Student: Which surface of the target does this minibinder cover?

Tutor: The target is a FeoA-like domain-containing ferrous iron transporter protein from a Thermotogota bacterium. The binder covers an exposed strand edge, a neighbouring loop and a helix, where hydrophobic side chains sit among arginines. Every structure and outcome here is a computed prediction, with no binding measured.

Student: The target sequence is MRLSDVPVGSTARIERIFRDSVNSRLLGLGFVPGAQVVVVREAPLGNPRVYQIMGKLISLRNEDANCIEVTVMRTAIPLSDCEPGFYIVTDIHGGGKFRRRQNIVGIEIGKQLQVISTFPITVRTERGVFRLGRGEASRIILRRVEQWP

The starting binder is DDDDDEIKELFKDLSAAFKNKDSTFSMTFRDYKFTITVNVDDDGTKTVIIYAKNSKGKSKSAEIFFLPDGDLIESVELILDVILPLLFKADQ

Structure prediction before any mutation:
């Protein structure tokens, strides 16, 4: 899998770099086999993107990131794009009012939830079953887990 | 409109800093005073260091690296559209 294809918010492990023309610079920045990289953010048009590796923030164009082979360790997915299944909340994009509203229904960072359906977006939390609008759901970032404990 | 003028000025200053070999400048934007340093390494890698402090005394910093082959306009836009908003998120 190429680093440019890893979803924003996900963590991946570096396997190798394909192109020699960028290899020495990327290695010097910490893109070495076995290193973990986080896809932090992307520019509004999806290129370039910001990565965190070895404690550094690195801007890479997608063309350069496409030269880096990775294995995805943790996939981040907006709730609006989730399939039915079990997830943990990894981030919530919004201000304190939005966060408090989500916390009331049991959606907060580090807590698990189940996506029951996607149309309408419906989740089960420790507080019950709730529908979310697509706009709200797009600001709730999840990681898939294998099953509900 | 005042925000547009401040953004245009910041864009201009960042663009000039990216063209120069090493630059440091300070400015006020909204409720923040911040210092931006752009260093260019011998291999052309650019390091941008941002320090920001608001009127409430909270401070934030970021250090971001750009490859030598990066587009100047894209790099400046990334700082404005992505990095600065990340720094100011903690004020929420």
């Amino acid at each position: 899998m190429r680093l440019s294809d890893v979803p924003v918010g996900s963590t991946a492990r570096i396997e190798r770099i394909f192109r020699d023309s960028v290899n020495s610079r990327l290695l010097g920045l910490g893109f070495v086999p076995g290193a973990q990289v986080v896809v932090v953010r992307e520019a509004p048009l999806g290129n370039p993107r910001v990565y965190q590796i070895m404690g550094k923030l690195i801007s890479l164009r997608n063309e350069d990131a496409n030269c880096i082979e990775v294995t995805v360790m943790r996939t981040a997915i907006p709730l609006s794009d989730c399939e039915p299944g079990f997830y943990i909340v990894t981030d919530i994009h919004g201000g304190g009012k939005f966060r408090r509203r989500q916390n009331i229904v049991g959606i907060e960072i580090g807590k698990q939830l189940q996506v029951i359906s996607t149309f309408p977006i419906t989740v089960r939390t420790e507080r019950g079953v709730f529908r979310l609008g697509r706009g709200e759901a797009s600001r709730i970032i999840l990681r898939r887990v294998e099953q509900w404990p | 409109d005042d925000d547009d003028d401040e953004i245009k000025e910041l864009f201009k200053d960042l663009s000039a800093a990216f063209k120069n070999k090493d630059s440091t400048f300070s400015m006020t934007f909204r409720d923040y005073k911040f210092t931006i340093t752009v260093n260019v390494d011998d291999d052309g890698t650019k390091t941008v260091i941002i320090y920001a402090k608001n009127s409430k005394g909270k401070s934030k910093s970021a250090e971001i690296f750009f490859l030598p082959d990066g587009d100047l306009i894209e790099s400046v836009e990334l700082i404005l559209d992505v990095i600065l908003p990340l720094l100011f998120k903690a004020d929420q």

How do they meet?

Tutor: In the binder's fourth strand, Phe65 forms backbone hydrogen bonds with the target's Leu57 and Ser59. In its second helix, Leu78 rests against target Ala43, Pro48, Val50 and Ser59. Each candidate is compared with the incumbent, the best design so far.

Student: What happens with the binder mutations Glu74Tyr, Asp81Glu and Gln92Gly?

Tutor: The candidate ranks far worse, with no reliable pose. In the incumbent's helix, Glu74 forms a salt bridge with target Arg61, and Asp81 touches target Pro44. Tyrosine cannot supply that charge, but the mutations' separate effects are unknown.

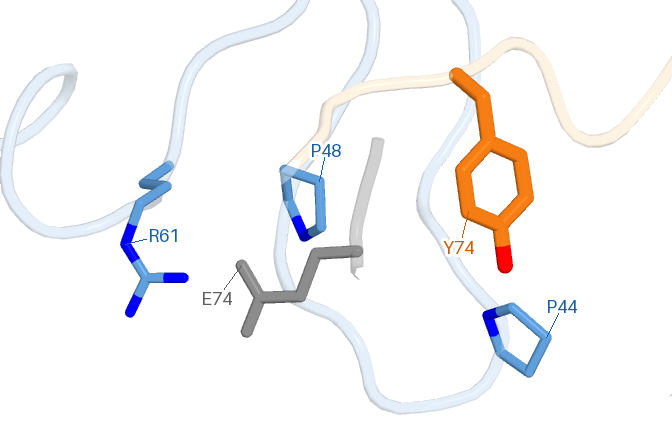
Glu74Tyr is overlaid on the earlier pose near target Pro44, Pro48 and Arg61, with the old side chain gray, the new one orange and target residues blue. Dashes in these pictures mark polar contacts in a single prediction; the text follows the consensus of the predictions, so the two can differ.

Student: And Ile64Trp, Asp71Trp and Leu78Met?

Tutor: They come out far behind in the prediction. Trp64 adds contacts with target Ile58 and Ser59, while Met78 trades target Pro48 and Ser59 for Arg41 and Glu42. The binder shifts and loses Glu74's salt bridge, so the larger side chains may be displacing it.

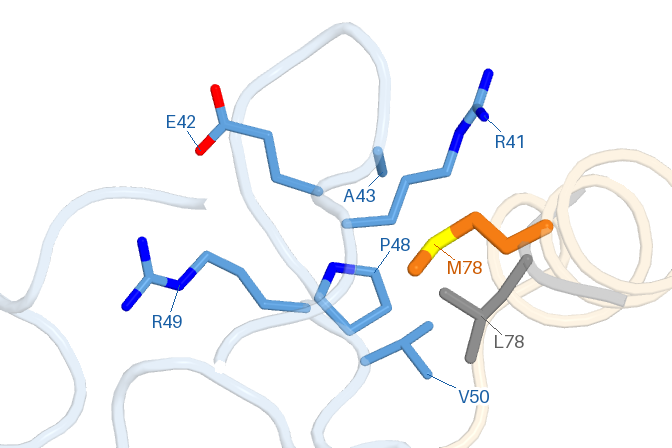
Leu78Met is shown with target Arg41, Ala43, Pro48 and Val50.

Student: What about Asp43Asn, Glu63Ala and Leu67Ile?

Tutor: This set ranks much worse and has no dependable pose. Binder Asp43 lay against target Arg25, and Leu67, just past the strand, against target Leu60 and Asp64. Losing the charge or changing the leucine's shape could each matter.

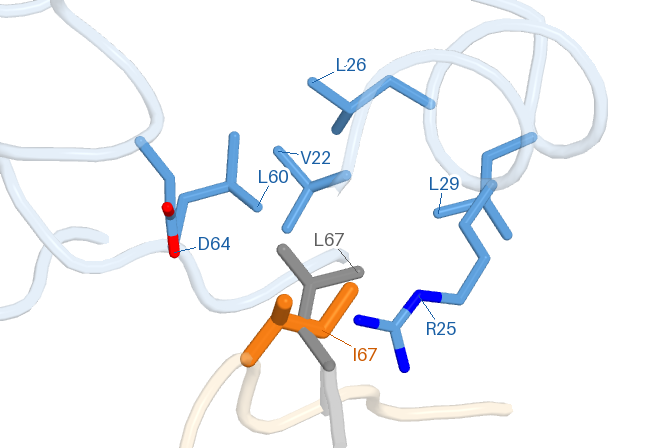
Leu67Ile is shown near target Arg25, Leu29, Leu60 and Asp64.

Student: How do Phe66Asn, Val82Glu and Lys89Tyr fare?

Tutor: The candidate is predicted to bind far more weakly, in a different pose. Glu82 gains a salt bridge with target Arg41, and Tyr89 removes a like charge near target Arg99. However, Asn66 loses the phenylalanine's contact with target Ser59. Attractive charges do not rescue this combination.

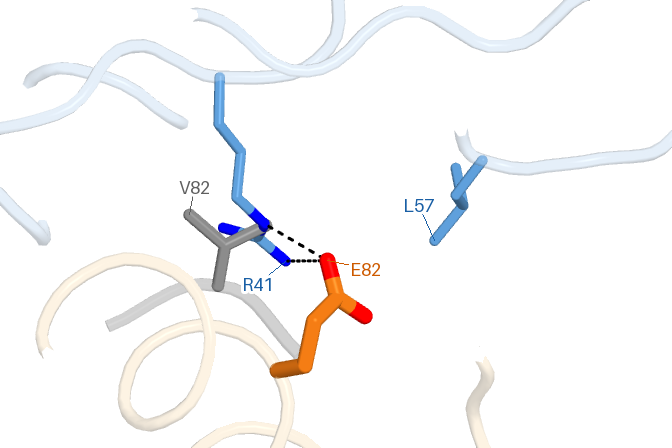
Val82Glu is shown with target Arg41 and Leu57.

Student: Leu67Ser, Leu78Glu and Lys89Arg?

Tutor: They rank far worse, and no convincing pose emerges. Two interface leucines become polar, and putting a charge against the target's nonpolar Ala43, Pro48 and Val50 is plausibly costly.

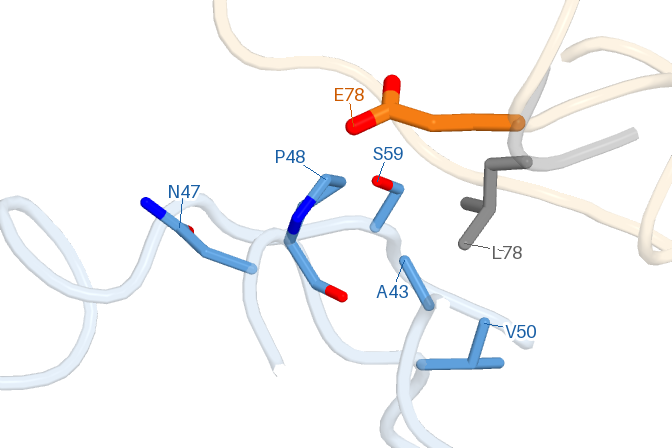
Leu78Glu is overlaid on the earlier pose beside target Ala43, Pro48 and Val50.

Student: What do Ala17Val, Asp69Gly and Pro85Glu do?

Tutor: This candidate ranks better and becomes the incumbent, keeping all three. Their own contacts explain little: Val17 is off the interface, Gly69 grazes target Arg61, and Glu85 sits near a like charge, target Asp91. The pose shifts, giving Leu67 a backbone hydrogen bond with target Ser59, while Glu74 leaves Arg61 for the target's loop around Leu45. Removing a helix proline or freeing a loop with glycine might allow that shift.

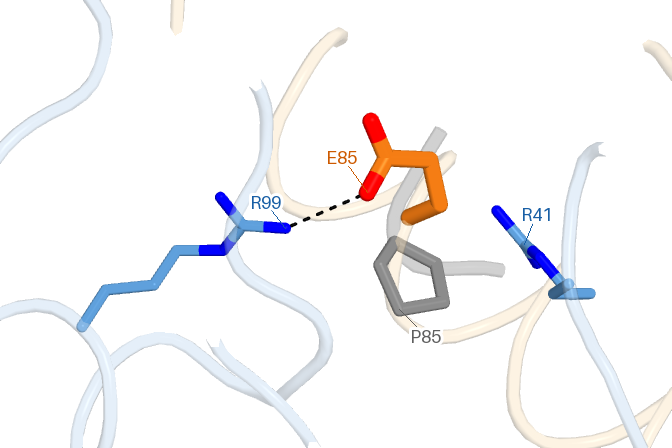
Pro85Glu is shown with target Arg41 and Arg99.

Student: Then Ser75Met, Leu78Ile and Phe88Trp?

Tutor: They fall far behind in the prediction. Leu78 reached target Arg41, Glu42, Ala43, Pro48 and Val50, whereas Ile78 keeps only Val50. Glu74 returns to target Arg61, and Trp88 retains the contact with target Arg99. Isoleucine branches nearer the backbone and may fit this patch poorly.

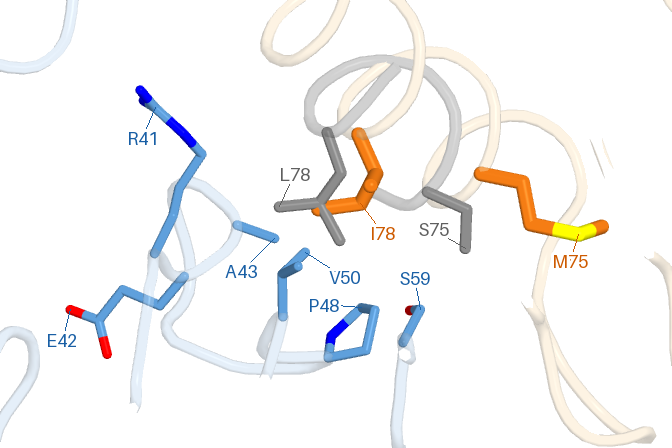
Leu78Ile and Ser75Met are shown near target Ala43, Pro48 and Val50.

Student: How about Asp1Ser, Ile64Val and Leu67Arg?

Tutor: The candidate ranks much worse, with its placement uncertain. Asp1 had a salt bridge with target Lys97, Ile64 touched target Leu57, and Leu67 nestled among target Arg25, Leu26 and Leu60. Arginine would bring positive charge beside Arg25 and two leucines, a likely mismatch.

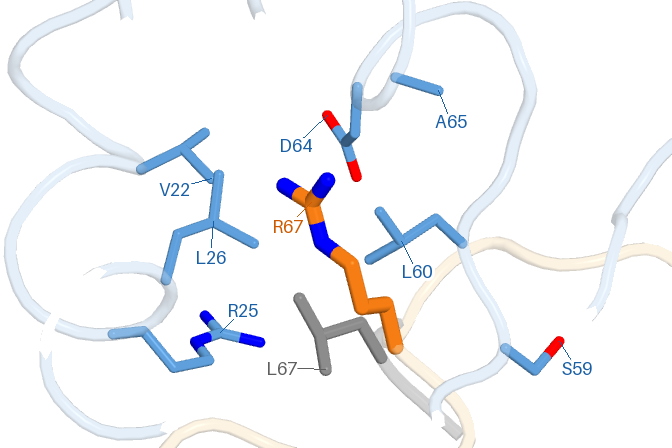
Leu67Arg is overlaid on the earlier pose near target Arg25, Leu26 and Leu60.

Student: And Glu74Ile, Val82Trp and Phe88Asp?

Tutor: These rank worse. Val82 only brushed target Arg41, while Trp82 reaches Val40, Arg41 and Leu57. But Ile74 cannot keep glutamate's hydrogen bond to the backbone of target Leu45, and Asp88 hardly reaches target Arg99. The pose also shifts, breaking Leu67's backbone bond, so the losses may outweigh the added contact.

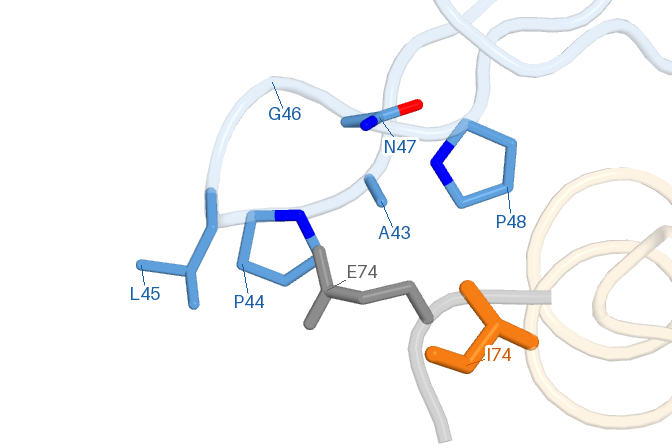
Glu74Ile is shown beside the target loop from Ala43 to Pro48.

Student: What of Phe18Leu, Thr45Ile and Phe66Ile?

Tutor: Predicted binding is much weaker. Ile45 leans more on target Arg25 than threonine did, but Ile66 loses target Ser59, and the shifted binder loses Phe65's backbone bond to target Leu57. Position 18 is off the interface, though it could affect the binder's fold.

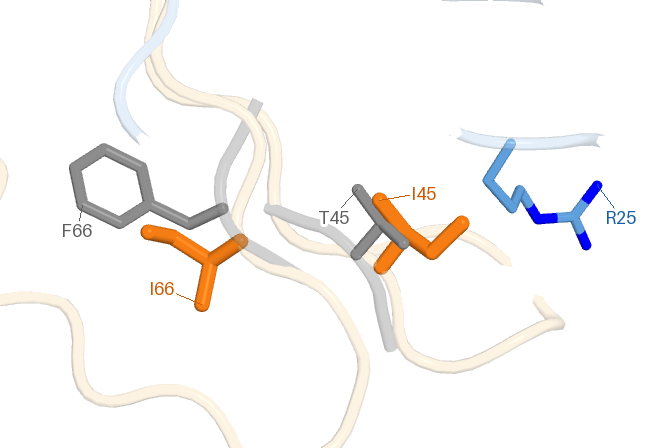
Thr45Ile and Phe66Ile are shown with target Arg25.

Student: Ile73Pro, Val82Phe and Leu87Ile?

Tutor: The candidate comes out ahead in the prediction, and all three pass into the new incumbent. Phe82 spans target Arg41, Val50 and Leu57, where valine scarcely made contact, and Leu67 gains target Leu29. A flat ring suits two hydrophobic side chains and an arginine's hydrocarbon stem. Pro73 and Ile87 have no steady target contact, so Phe82 is the likeliest contributor, though it is not isolated.

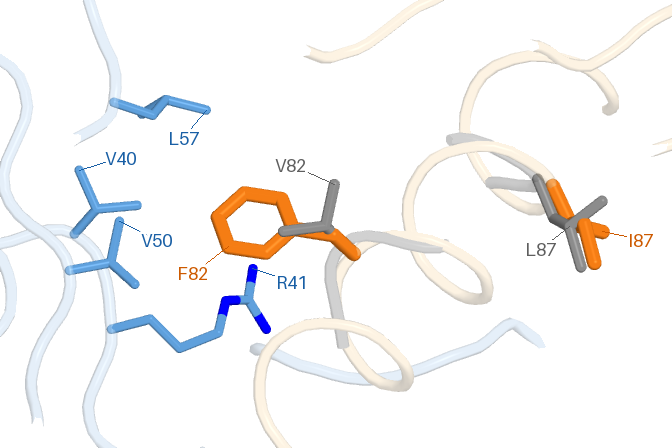
Val82Phe and Leu87Ile are shown near target Arg41, Val50 and Leu57.

Student: What follows from Glu63Arg, Asp81Ser and Phe82Tyr?

Tutor: They rank far worse. Tyr82 keeps the same neighbours, and position 63 still only skims target Leu57. Ser81 swaps a salt bridge with target Arg139 for a hydrogen bond to Arg41. Losing negative charge near these arginines could hurt, as could burying tyrosine's hydroxyl.

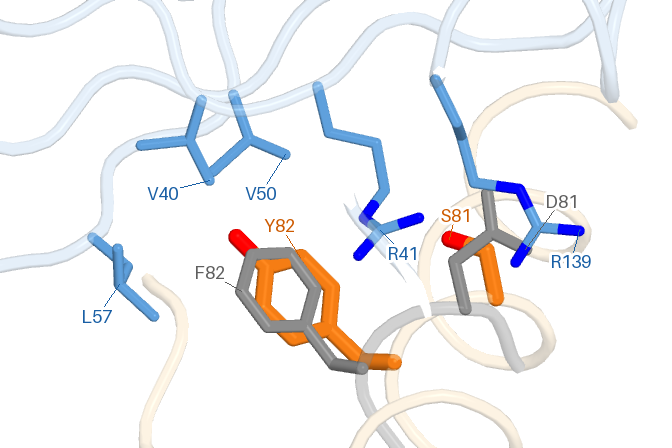
Phe82Tyr and Asp81Ser are shown with target Arg41, Val50, Leu57 and Arg139.

Student: And Phe66Thr, Leu78Gly and Leu84Tyr?

Tutor: This candidate lands far behind in the prediction, without a trustworthy pose. Threonine removes the ring beside target Ser59. Glycine removes the side chain covering target Ala43, Pro48 and Val50, and may loosen the helix too.

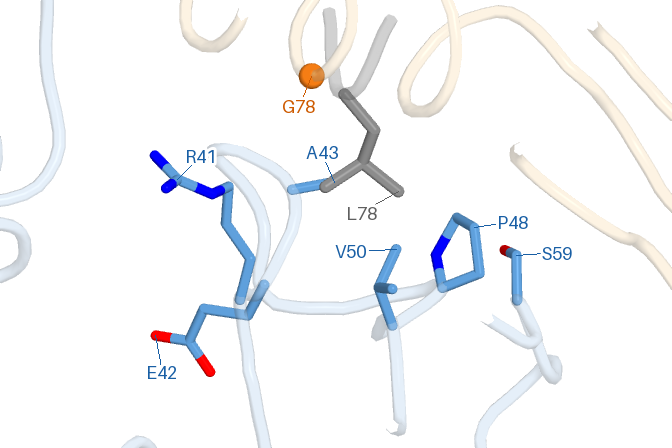
Leu78Gly is overlaid on the earlier pose near target Ala43, Pro48 and Val50.

Student: How do Phe65Tyr, Gly70Ala and Leu78Gln compare?

Tutor: They rank much worse. Tyr65 keeps its backbone bonds and adds target Leu29. Gln78, however, exchanges leucine's broad contact for a hydrogen bond to target Ser59, and the shifted Leu67 loses its own bond there. A polar side chain seems a poor substitute at 78.

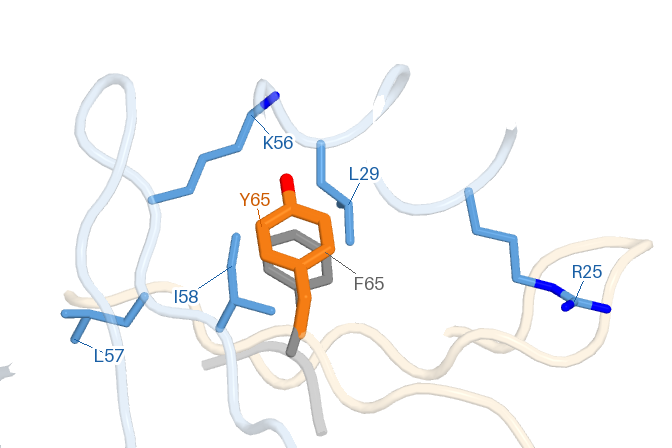
Phe65Tyr is shown with target Leu29, Lys56, Leu57 and Ile58.

Student: What about Asp3Glu, Ile64Val and Phe88Trp?

Tutor: The candidate ranks about level, so the incumbent stays. Glu3 preserves the salt bridge with target Lys97, Val64 still touches target Leu57, and Trp88 adds target Gly95 to Gly96 and Arg99. This tolerance suggests that the earlier losses involving Ile64Val and Phe88Trp came from their companions.

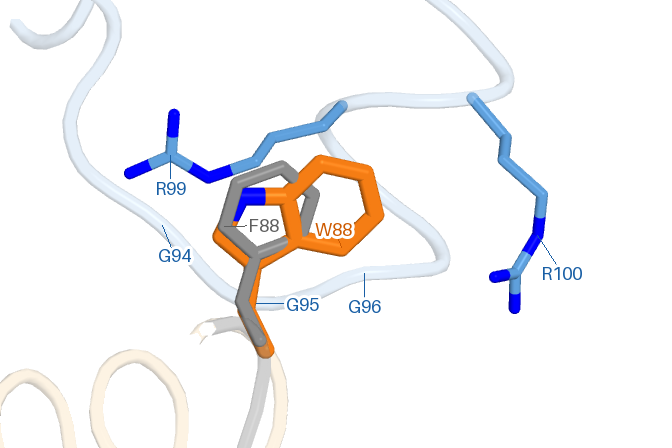
Phe88Trp is shown with target Gly95, Gly96 and Arg99.

Student: And Asp3Glu with Phe65Ser and Glu77Leu?

Tutor: That combination is predicted to bind much more weakly. Ser65 keeps both backbone bonds but loses the ring's contacts with target Lys56 and Ile58. Leu77 still touches target Pro44, while Glu3 loses the salt bridge to target Lys97. Strand pairing alone appears insufficient.

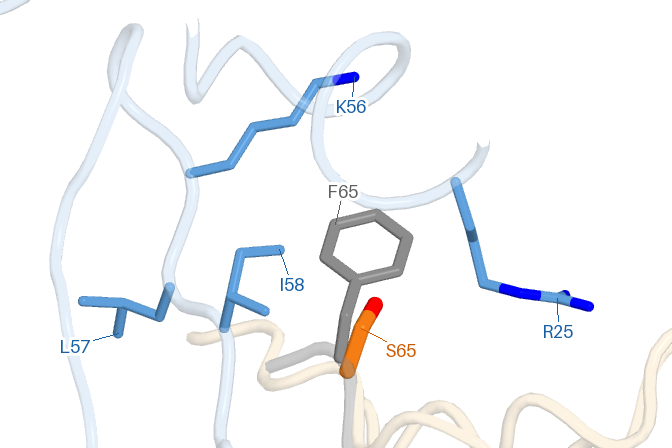
Phe65Ser is shown with target Lys56, Leu57 and Ile58.

Student: Glu63Tyr, Phe65Pro and Phe88Met?

Tutor: These rank far worse. Proline has no backbone amide hydrogen, and Pro65 loses the bond to target Leu57 along with the Lys56 contact. Met88 also lets go of target Gly96 and Arg99, while Tyr63 remains peripheral. Either loss could contribute.

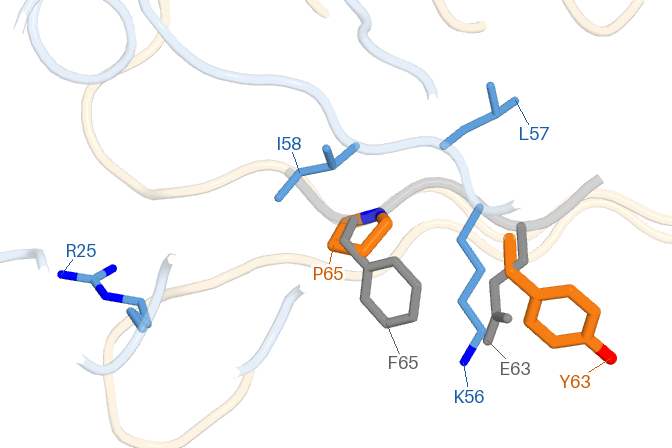
Phe65Pro and Glu63Tyr are shown near target Lys56, Leu57 and Ile58.

Student: What happens with Asp3Glu, Phe66Ile and Leu78Ile?

Tutor: The candidate comes out far behind in the prediction. Ile66 still touches target Ser59, but Ile78 retains only target Ala43. Glu74's bond to target Leu45 and the salt bridge at position 3 also disappear. Again, shape seems to matter at 78, beyond being hydrophobic.

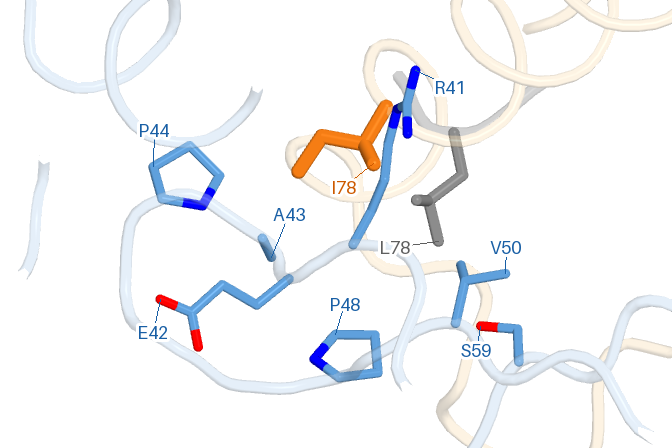
Leu78Ile is shown with target Arg41, Ala43, Pro48 and Val50.

Student: Which design is best overall?

Tutor: The one carrying Ala17Val, Asp69Gly, Ile73Pro, Val82Phe, Pro85Glu and Leu87Ile. It ranks far better than the start, with a confidently predicted interface.

Its sequence is DDDDDEIKELFKDLSAVFKNKDSTFSMTFRDYKFTITVNVDDDGTKTVIIYAKNSKGKSKSAEIFFLPGGDLPESVELILDFILELIFKADQ

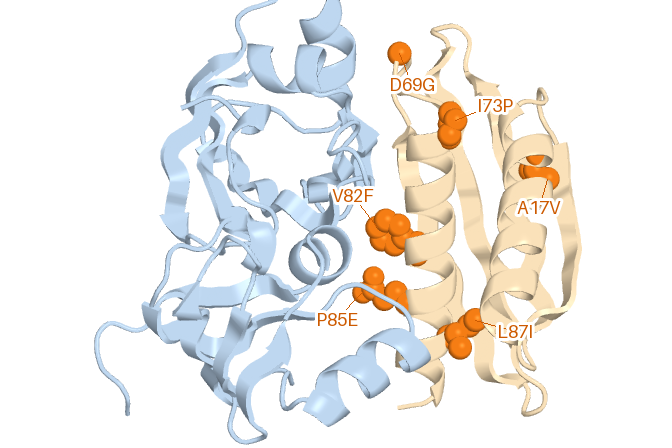
The final complex shows the target in pale blue, the binder in pale orange and the side chains changed from the start as orange spheres.

Student: What does this target want from a binder?

Tutor: The predictions favor a strand paired with target Leu57 and Ser59. On the binder, they favor a ring at 65 over target Lys56 and Ile58, phenylalanine at 66, and leucine at 67 against target Leu29 and Leu60. Along the helix, they favor leucine at 78 and phenylalanine at 82, both meeting target Arg41 and Val50, with an aromatic at 88 beside target Arg99.

Around this core, the favored design uses acids: binder Asp3, Asp81 and Glu85 pair with target Lys97, Arg139 and Arg41 respectively, and Glu74 bonds to the backbone of target Leu45.

Mutations came in groups, so individual preferences remain inferences. Still, the predictions argue against proline or serine at 65, against replacing Phe66, Leu67 or Leu78, even with isoleucine, and against trading hydrophobic coverage for a lone polar contact.